# Substitutions in a Minibinder Against Chlamydiota Smc

The target was a sequence from Smc, a chromosome partition protein of Chlamydiota, and may represent a single domain of it.

Target sequence: MKAFFKKLEKVWVVILNSSLIFFSSYFIYHSEKFQEKISPKKFWERKINTLSTELKKDDIRIKSLKLDLEKEISLATYNEEMAEIKAQREDLDANDIYNEMENEHIQKLSRIKDEIDEISKDEEKVKNNLEKALCHINLLK

Starting minibinder, 68 residues long: MRRLFLKLLKESKKNGGSKNDNEIIVLIIKAVAKFYGPKRAMEYFDLYMKIAGDDPDDSEELLSIINQ

Co-folded model of the target and the binder:
């Protein structure tokens, strides 16, 4: 009688432990599936918002730099014209001053161009990542 | 300015005529036309056509700017 119930208890413990392990694994599997379904949508929505904001920032910055570039080109061209006039009139001191001012504007122009080129490379990467993120969100629909 | 312009044209040719490079080229020719007049602006345009000019639409736009 006692040995039979002890054997039955051991079988019950094995069944309960096996059922608990199986049920926990089943629950974890479905919870991960549920979380994956919800998490990927929110993740890509946040990424799209971040990428869109960065794209707008880059676009605004490039437009501002192009205005600065136009200013520096105009100033360099003006100082070049003045230097040429002073050279023709043999005013070498004034010629040197205008050439120096032109060179300062040319250096600023070169730095602005390099910054535009750098931001344009970043903007291309952002556009590519935004296209990928939009594809991901469309697949989730 | 001419030396910088030649450098920009060579870089534009190497880079396949990027939009930013073309906009800078247009700005330089426009400034030259404003301060020196259309004759010297045509000299800069001729350099552009010799070194980097591959697109007839860009060429027509630049000619329009010079003759303003």
């Amino acid at each position: 009688m006692k040995a039979f119930f002890k054997k039955l208890e051991k079988v019950w413990v094995v069944i309960l432990n096996s059922s608990l392990i199986f049920f926990s694994s089943y629950f974890i599997y479905h919870s991960e599936k549920f979380q994956e379904k919800i998490s990927p949508k929110k993740f890509w929505e946040r990424k799209i918002n971040t990428l869109s904001t960065e794209l707008k920032k880059d676009d605004i910055r490039i437009k501002s730099l192009k205005l600065d570039l136009e200013k520096e080109i105009s100033l360099a061209t003006y100082n070049e014209e003045m230097a040429e006039i002073k050279a023709q009139r043999e005013d070498l001191d004034a010629n040197d001053i205008y050439n120096e001012m032109e060179n300062e504007h040319i250096q600023k122009l070169s730095r602005i161009k390099d910054e535009i080129d750098e931001i344009s490379k970043d903007e291309e990467k952002v556009k590519n990542n935004l296209e990928k993120a939009l594809c991901h969100i469309n697949l989730l629909k | 300015m001419r030396r910088l312009f030649l450098k920009l044209l060579k870089e534009s040719k190497k880079n396949g005529g990027s939009k930013n490079d073309n906009e800078i080229i247009v700005l330089i020719i426009k400034a030259v036309a404003k301060f020196y007049g259309p004759k010297r602006a045509m000299e800069y345009f001729d350099l552009y056509m010799k070194i980097a000019g591959d697109d007839p639409d860009d060429s027509e736009e630049l000619l329009s700017i010079i003759n303003q």

The site was helical. It combined the target's hydrophobic Leu69, Ile73, Ile106 and Leu109 with a patch around Thr77 and Tyr78, an acidic cluster of Glu80, Glu81 and Glu84, and the basic Lys66 and Lys113. The binder faced it mainly with helix 2, supported by its N-terminus and helices 1 and 3.

All structures and binding effects described here were computed, and none was tested experimentally. Each step altered the best design so far, called the incumbent, and was judged against it. Substituted residues always belong to the binder.

## Step 1: Ile24Glu and Ala31Ser

In helix 2, Ile24 rested against the target's Leu69 and Lys113, and Ala31 against its Thr77. Our model suggested that Ile24Glu with Ala31Ser severely hindered recognition of the target.

No reliable bound arrangement emerged, and the starting design remained the incumbent. Burying a carboxylate beside a leucine is costly and may have been responsible, although this step alone could not separate the substitutions.

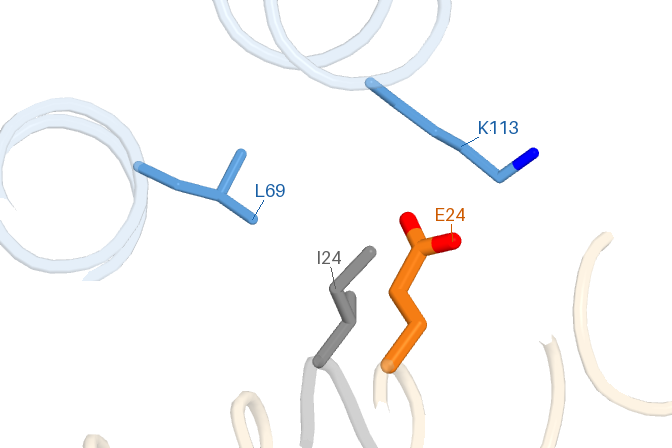
Ile24Glu beside the target's Leu69 and Lys113, with the old side chain in gray, the new one in orange and target residues in blue. Each close-up shows one of several predicted models, with close polar atoms joined by dashes; the description keeps to bonds found in a majority of the models.

## Step 2: Met1Gly and Asp21Leu

Met1, in the N-terminal loop, touched the target's Ala76 and hydrogen-bonded through its backbone to Glu102. Asp21, in helix 2, formed a salt bridge with the target's Lys113 while lying near the like-charged Asp117. With Met1Gly and Asp21Leu, predicted binding went down sharply.

This variant could not be placed on the target with confidence either, and was dropped. Glycine may have loosened the terminus, leucine could not keep the salt bridge, and either could have mattered.

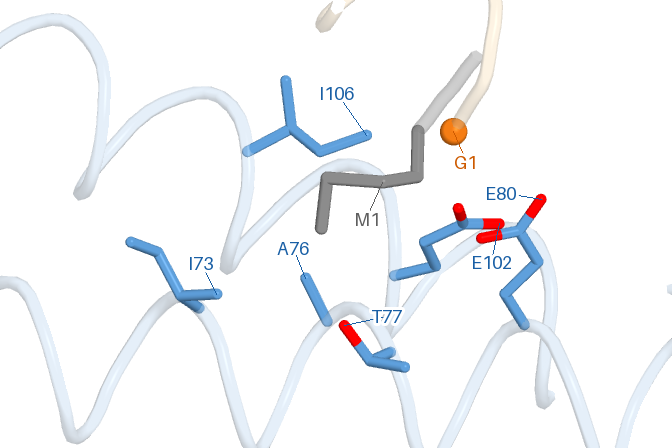
Met1Gly, with the variant overlaid on the earlier design's pose, among the target's Ile73, Ala76, Thr77, Glu80, Glu102 and Ile106.

## Step 3: Tyr36Lys

Tyr36, in helix 2, lay against the target's Thr77, Glu80 and Glu81 and hydrogen-bonded to the Glu81 backbone. The predicted effect of Tyr36Lys was that binding got much stronger.

Lysine kept that packing and added salt bridges to the target's Glu80, Glu81 and Glu84, although the binder's Leu4 lost contact with target Ile106. A long, flexible side chain with a polar tip probably suited the acidic cluster better than an aromatic ring. This variant became the incumbent.

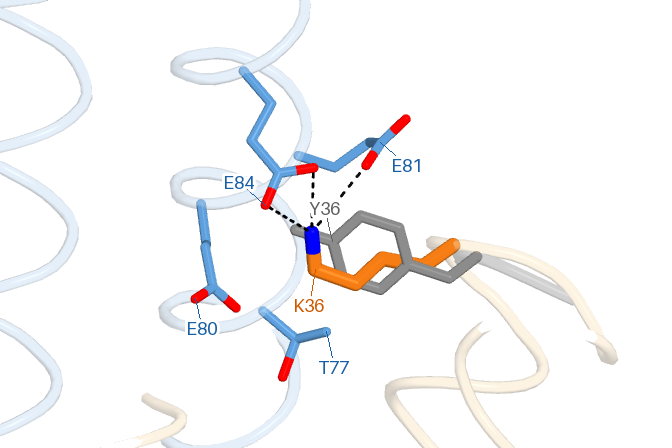
Tyr36Lys with the target's Thr77, Glu80, Glu81 and Glu84.

## Step 4: Ile28Leu

Ile28, midway along helix 2, contacted the target's Ile73. The Ile28Leu variant was predicted to bind less tightly than the incumbent and was set aside.

Leucine still reached Ile73, and the binder's Met1 gained target Thr77, but Leu27 and Lys36 lost their packing against the target's Ile73 and Glu80, respectively. Moving the side chain's branch point may have disturbed the surrounding fit.

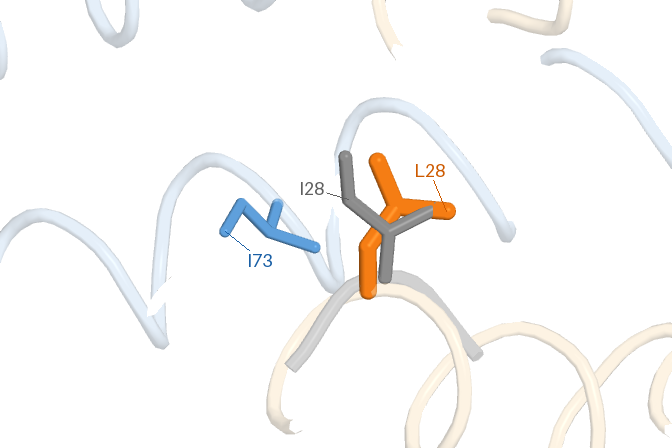
Ile28Leu next to the target's Ile73.

## Step 5: Asn20Glu and Phe35Met

In helix 2, Asn20 hydrogen-bonded to the target's Ser120, while Phe35 covered its Ser74, Thr77 and Tyr78. Carrying Asn20Glu and Phe35Met, the modeled complex appeared less stable than the incumbent.

Glutamate gave up the hydrogen bond and only grazed the target's Lys66, while methionine retained Thr77 and Tyr78 but missed Ser74. Either loss could have contributed, and neither substitution was kept.

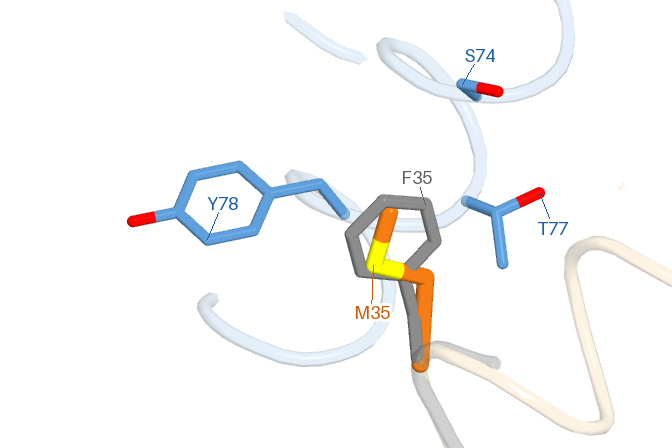
Phe35Met with the target's Ser74, Thr77 and Tyr78.

## Step 6: Lys36Thr

Lys36 lay on the target's Thr77 and formed salt bridges with its acidic cluster. Our model suggested that Lys36Thr hindered recognition of the target.

Threonine merely brushed the target's Thr77 and Glu81, and a contact gained between binder Asn20 and target Ile116 did not compensate. The short side chain probably lacked the reach to engage the glutamates, so lysine stayed.

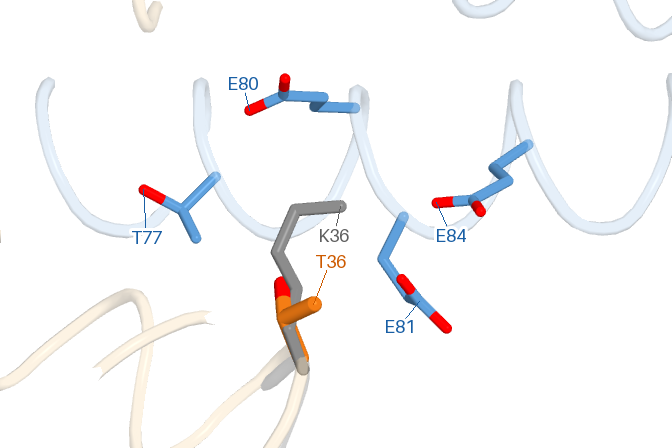
Lys36Thr with the target's Thr77, Glu80, Glu81 and Glu84.

## Step 7: Ala31Ser

Ala31 presented its methyl group to the target's Thr77. With Ala31Ser alone, predicted binding stayed roughly put, and the incumbent stood.

Serine kept the contact and added a hydrogen bond to Thr77, while binder Lys36 lost its packing against target Glu80. A new hydrogen bond often only repays the cost of displacing water. This result also pointed to Ile24Glu as the likelier cause of the drop in step 1.

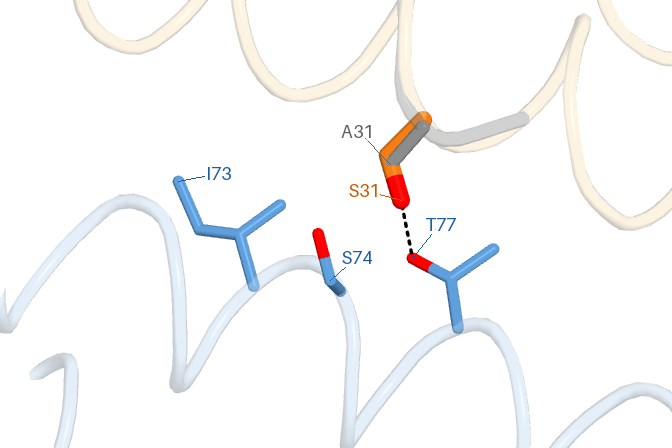
Ala31Ser near the target's Ile73, Ser74 and Thr77.

## Step 8: Phe35Asn

The ring of Phe35 spanned the target's Ser74, Thr77 and Tyr78. The expected effect of Phe35Asn was that binding got neither appreciably stronger nor weaker.

Asparagine touched the target's Thr77 and Tyr78 and hydrogen-bonded to Thr77 and the Ser74 backbone. Packing shifted elsewhere too, with binder Leu27 leaving target Ile73 and binder Ala31 reaching it. Polar contacts may have offset the missing ring, but the substitution was not adopted.

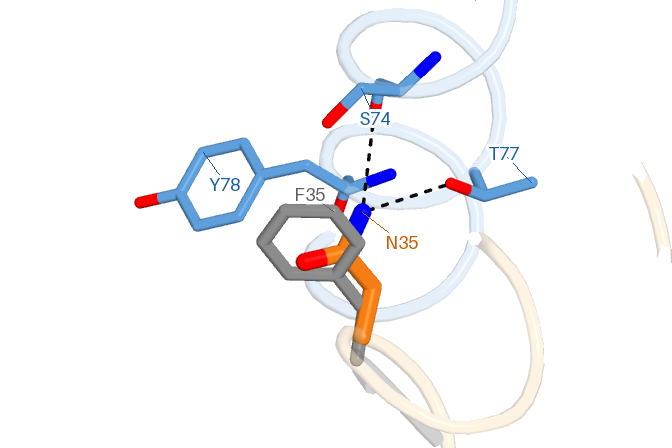
Phe35Asn with the target's Ser74, Thr77 and Tyr78.

## Step 9: Ile28Phe

Ile28 sat against the target's Ile73. In the model, the Ile28Phe variant bound about as tightly as the incumbent, which was retained.

The ring preserved that contact, while the binder's Met1 exchanged its hydrogen bond to target Glu102 for packing against Glu80 and Ile106. Since phenylalanine was tolerated and leucine was not, shape seemed to matter more than size here.

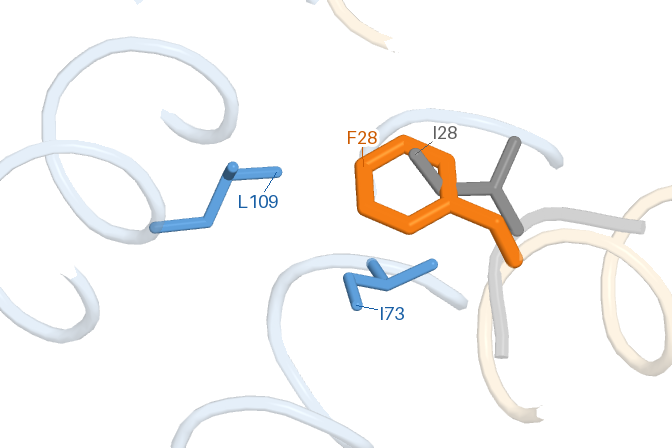
Ile28Phe beside the target's Ile73 and Leu109.

## Step 10: Glu11Gln and Ile28Leu

Glu11, in helix 1, formed a salt bridge with the target's Lys113, and Ile28 touched its Ile73. With Glu11Gln and Ile28Leu, the computed complex appeared less stable than the incumbent.

Glutamine replaced the salt bridge with a hydrogen bond, and the binder's Leu27 and Lys36 lost the same packing as in step 4. Ile28Leu had been unfavorable alone, so the part played by glutamine was unclear. Both were discarded.

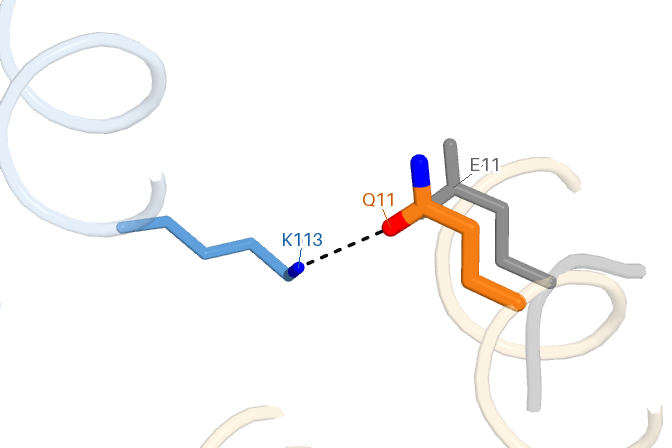
Glu11Gln with the target's Lys113.

## Step 11: Lys36Gln and Tyr44Phe

Lys36 paired with the target's acidic cluster, whereas Tyr44, in helix 3, only skimmed its Glu80. Our model suggested that Lys36Gln with Tyr44Phe left recognition essentially unaffected, so the incumbent stayed.

Glutamine lay against the target's Thr77 and Glu81 and hydrogen-bonded to Glu80 and the Thr77 backbone. Phe44 made no lasting contact, and binder Arg40 lost its salt bridge to target Glu84. The pair hinted that length and hydrogen bonding could stand in for charge at position 36.

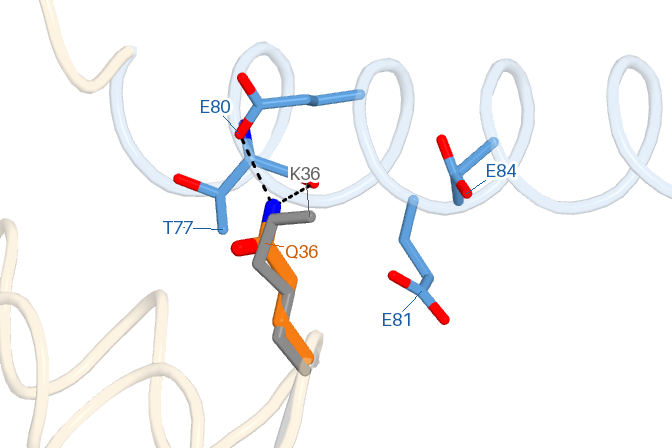
Lys36Gln with the target's Thr77, Glu80, Glu81 and Glu84.

## Step 12: Asp21Ala and Arg40Lys

Asp21 formed a salt bridge with the target's Lys113, as did Arg40, in helix 3, with its Glu84. After Asp21Ala and Arg40Lys, computed binding held about level, and neither was carried forward.

Neither new residue contacted the target steadily, so these salt bridges seemed dispensable. Removing Asp21 may also have relieved repulsion from target Asp117, although the binder's Glu11 now lay near that charge.

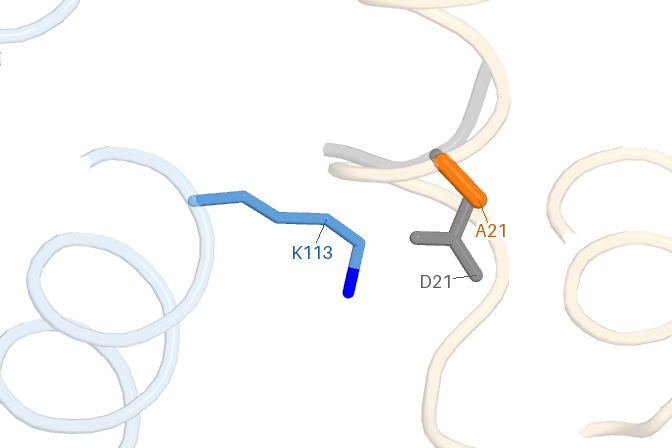
Asp21Ala with the target's Lys113.

## Step 13: Ile24Thr

Ile24 leaned on the target's Leu69 and Lys113. The predicted effect of Ile24Thr was stronger binding, and it joined Lys36 in the incumbent.

Threonine kept the contact with target Leu69, which the binder's Leu27 now reached too, while neither Thr24 nor binder Leu8 packed against target Lys113. A smaller, uncharged side chain may have let the helix settle without the burial penalty suspected for glutamate.

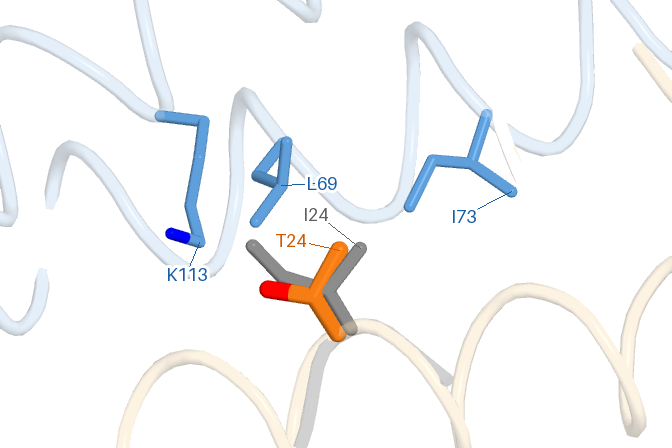
Ile24Thr among the target's Leu69, Ile73 and Lys113.

## Step 14: Asp21Gln and Lys36Asn

Asp21 paired with the target's Lys113, and Lys36 with its acidic cluster. The variant bearing Asp21Gln and Lys36Asn was predicted to bind less tightly than the incumbent and was rejected.

Gln21 found no stable partner, and Asn36 engaged the target's Ser74 and Thr77 instead of the glutamates. Binder Asn20 also lost its hydrogen bond to target Ser120. Like threonine, asparagine was probably too short for position 36, although its effect was not isolated.

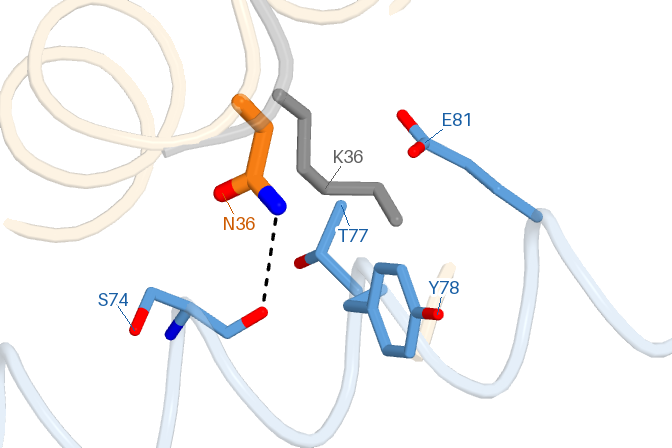
Lys36Asn, with the old binder overlaid on the new pose, beside the target's Ser74, Thr77, Tyr78 and Glu81.

## Step 15: Asp21Tyr and Glu23Tyr

Asp21 and Glu23, both in helix 2, formed salt bridges with the target's Lys113 and Lys66, respectively. Carrying Asp21Tyr and Glu23Tyr, the modeled complex appeared less stable than the incumbent, and the pair was dropped.

Tyr21 rested on the target's Lys113, and Tyr23 on its Lys66 and Leu69. Aromatic packing apparently did not replace charge pairing. Since Asp21 had seemed dispensable in step 12, the loss of Glu23 or the added bulk was a plausible cause.

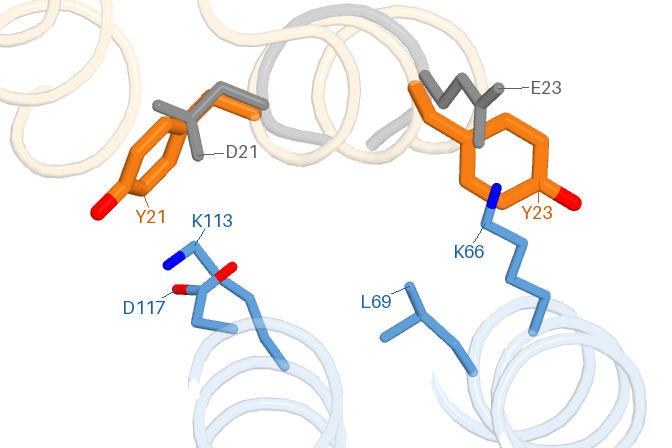
Asp21Tyr and Glu23Tyr with the target's Lys66, Leu69, Lys113 and Asp117.

## Step 16: Leu4Tyr and Asp58Leu

Leu4, in helix 1, touched the target's Leu109, while Asp58, in helix 4, had no consistent target contact. Our model suggested that Leu4Tyr with Asp58Leu enhanced recognition, and both entered the incumbent.

Tyrosine spread across the target's Ile106, Leu109 and Ser110. Binder Met1 gained the target's Ile73 and Ile106, while Thr24 left target Leu69. Broader hydrophobic coverage was a plausible explanation, but a contribution from Leu58 could not be excluded, even though it made no steady contact.

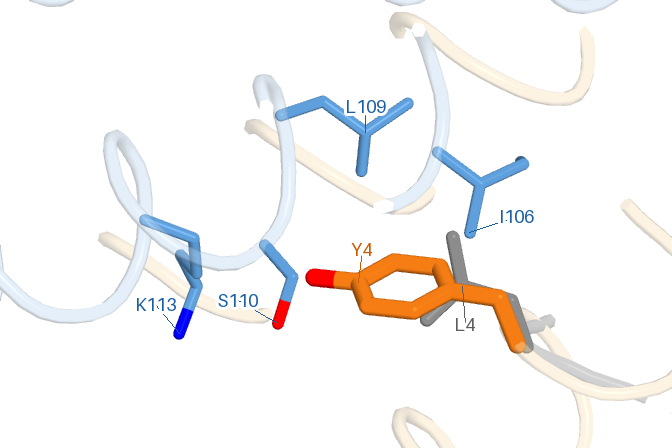
Leu4Tyr with the target's Ile106, Leu109, Ser110 and Lys113.

## Step 17: Phe35Lys

Phe35 still covered the target's Ser74, Thr77 and Tyr78. With Phe35Lys, predicted binding stayed about the same, and phenylalanine was retained.

Lysine touched only the target's Thr77. The contacts did not explain why the lost packing cost so little, though the result echoed the tolerance of asparagine.

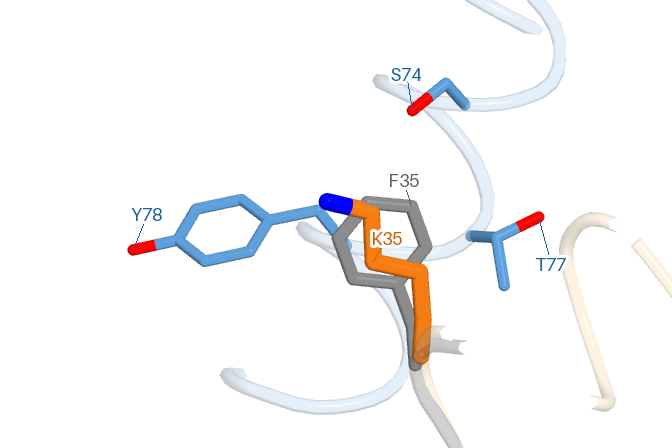
Phe35Lys with the target's Ser74, Thr77 and Tyr78.

## The design carrying Leu4Tyr, Ile24Thr, Tyr36Lys and Asp58Leu

The best design overall was the incumbent from step 16. It was predicted to bind far better than the start, and its interface was modeled with confidence.

Final sequence: MRRYFLKLLKESKKNGGSKNDNETIVLIIKAVAKFKGPKRAMEYFDLYMKIAGDDPDLSEELLSIINQ

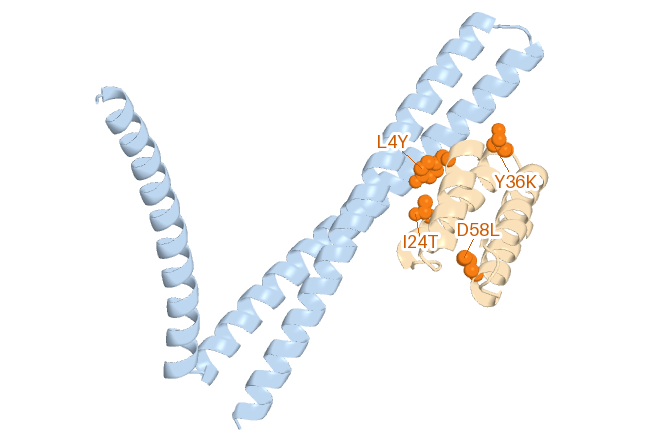
The whole final complex, with the target in pale blue, the binder in pale orange and side chains that differ from the start as orange spheres.

## What the predictions favored against this target

The clearest preference was for a long, polar side chain at binder position 36, facing the target's Glu80, Glu81 and Glu84. Lysine gave a large predicted gain, and glutamine kept pace in a paired substitution. The predictions also favored small, neutral threonine at position 24 and, in combination with Leu58, tyrosine at position 4 over the target's Ile106, Leu109 and Ser110.

The binder's Met1, Leu27 and Ile28 supplied hydrophobic packing around target Ile73, with phenylalanine also accepted at position 28. Asn20 hydrogen-bonded to the target's Asp117 and Ser120, and Glu23 paired with its Lys66. There was more latitude at binder positions 31 and 35, which accepted polar residues, and in the salt bridges of Asp21 and Arg40.

The predictions argued against tyrosine or short side chains at binder position 36, leucine at 28 and, most likely, a negative charge at 24. They also counseled caution in replacing Met1, Asn20 or Glu23, each of which was changed only as part of a pair that lowered predicted binding.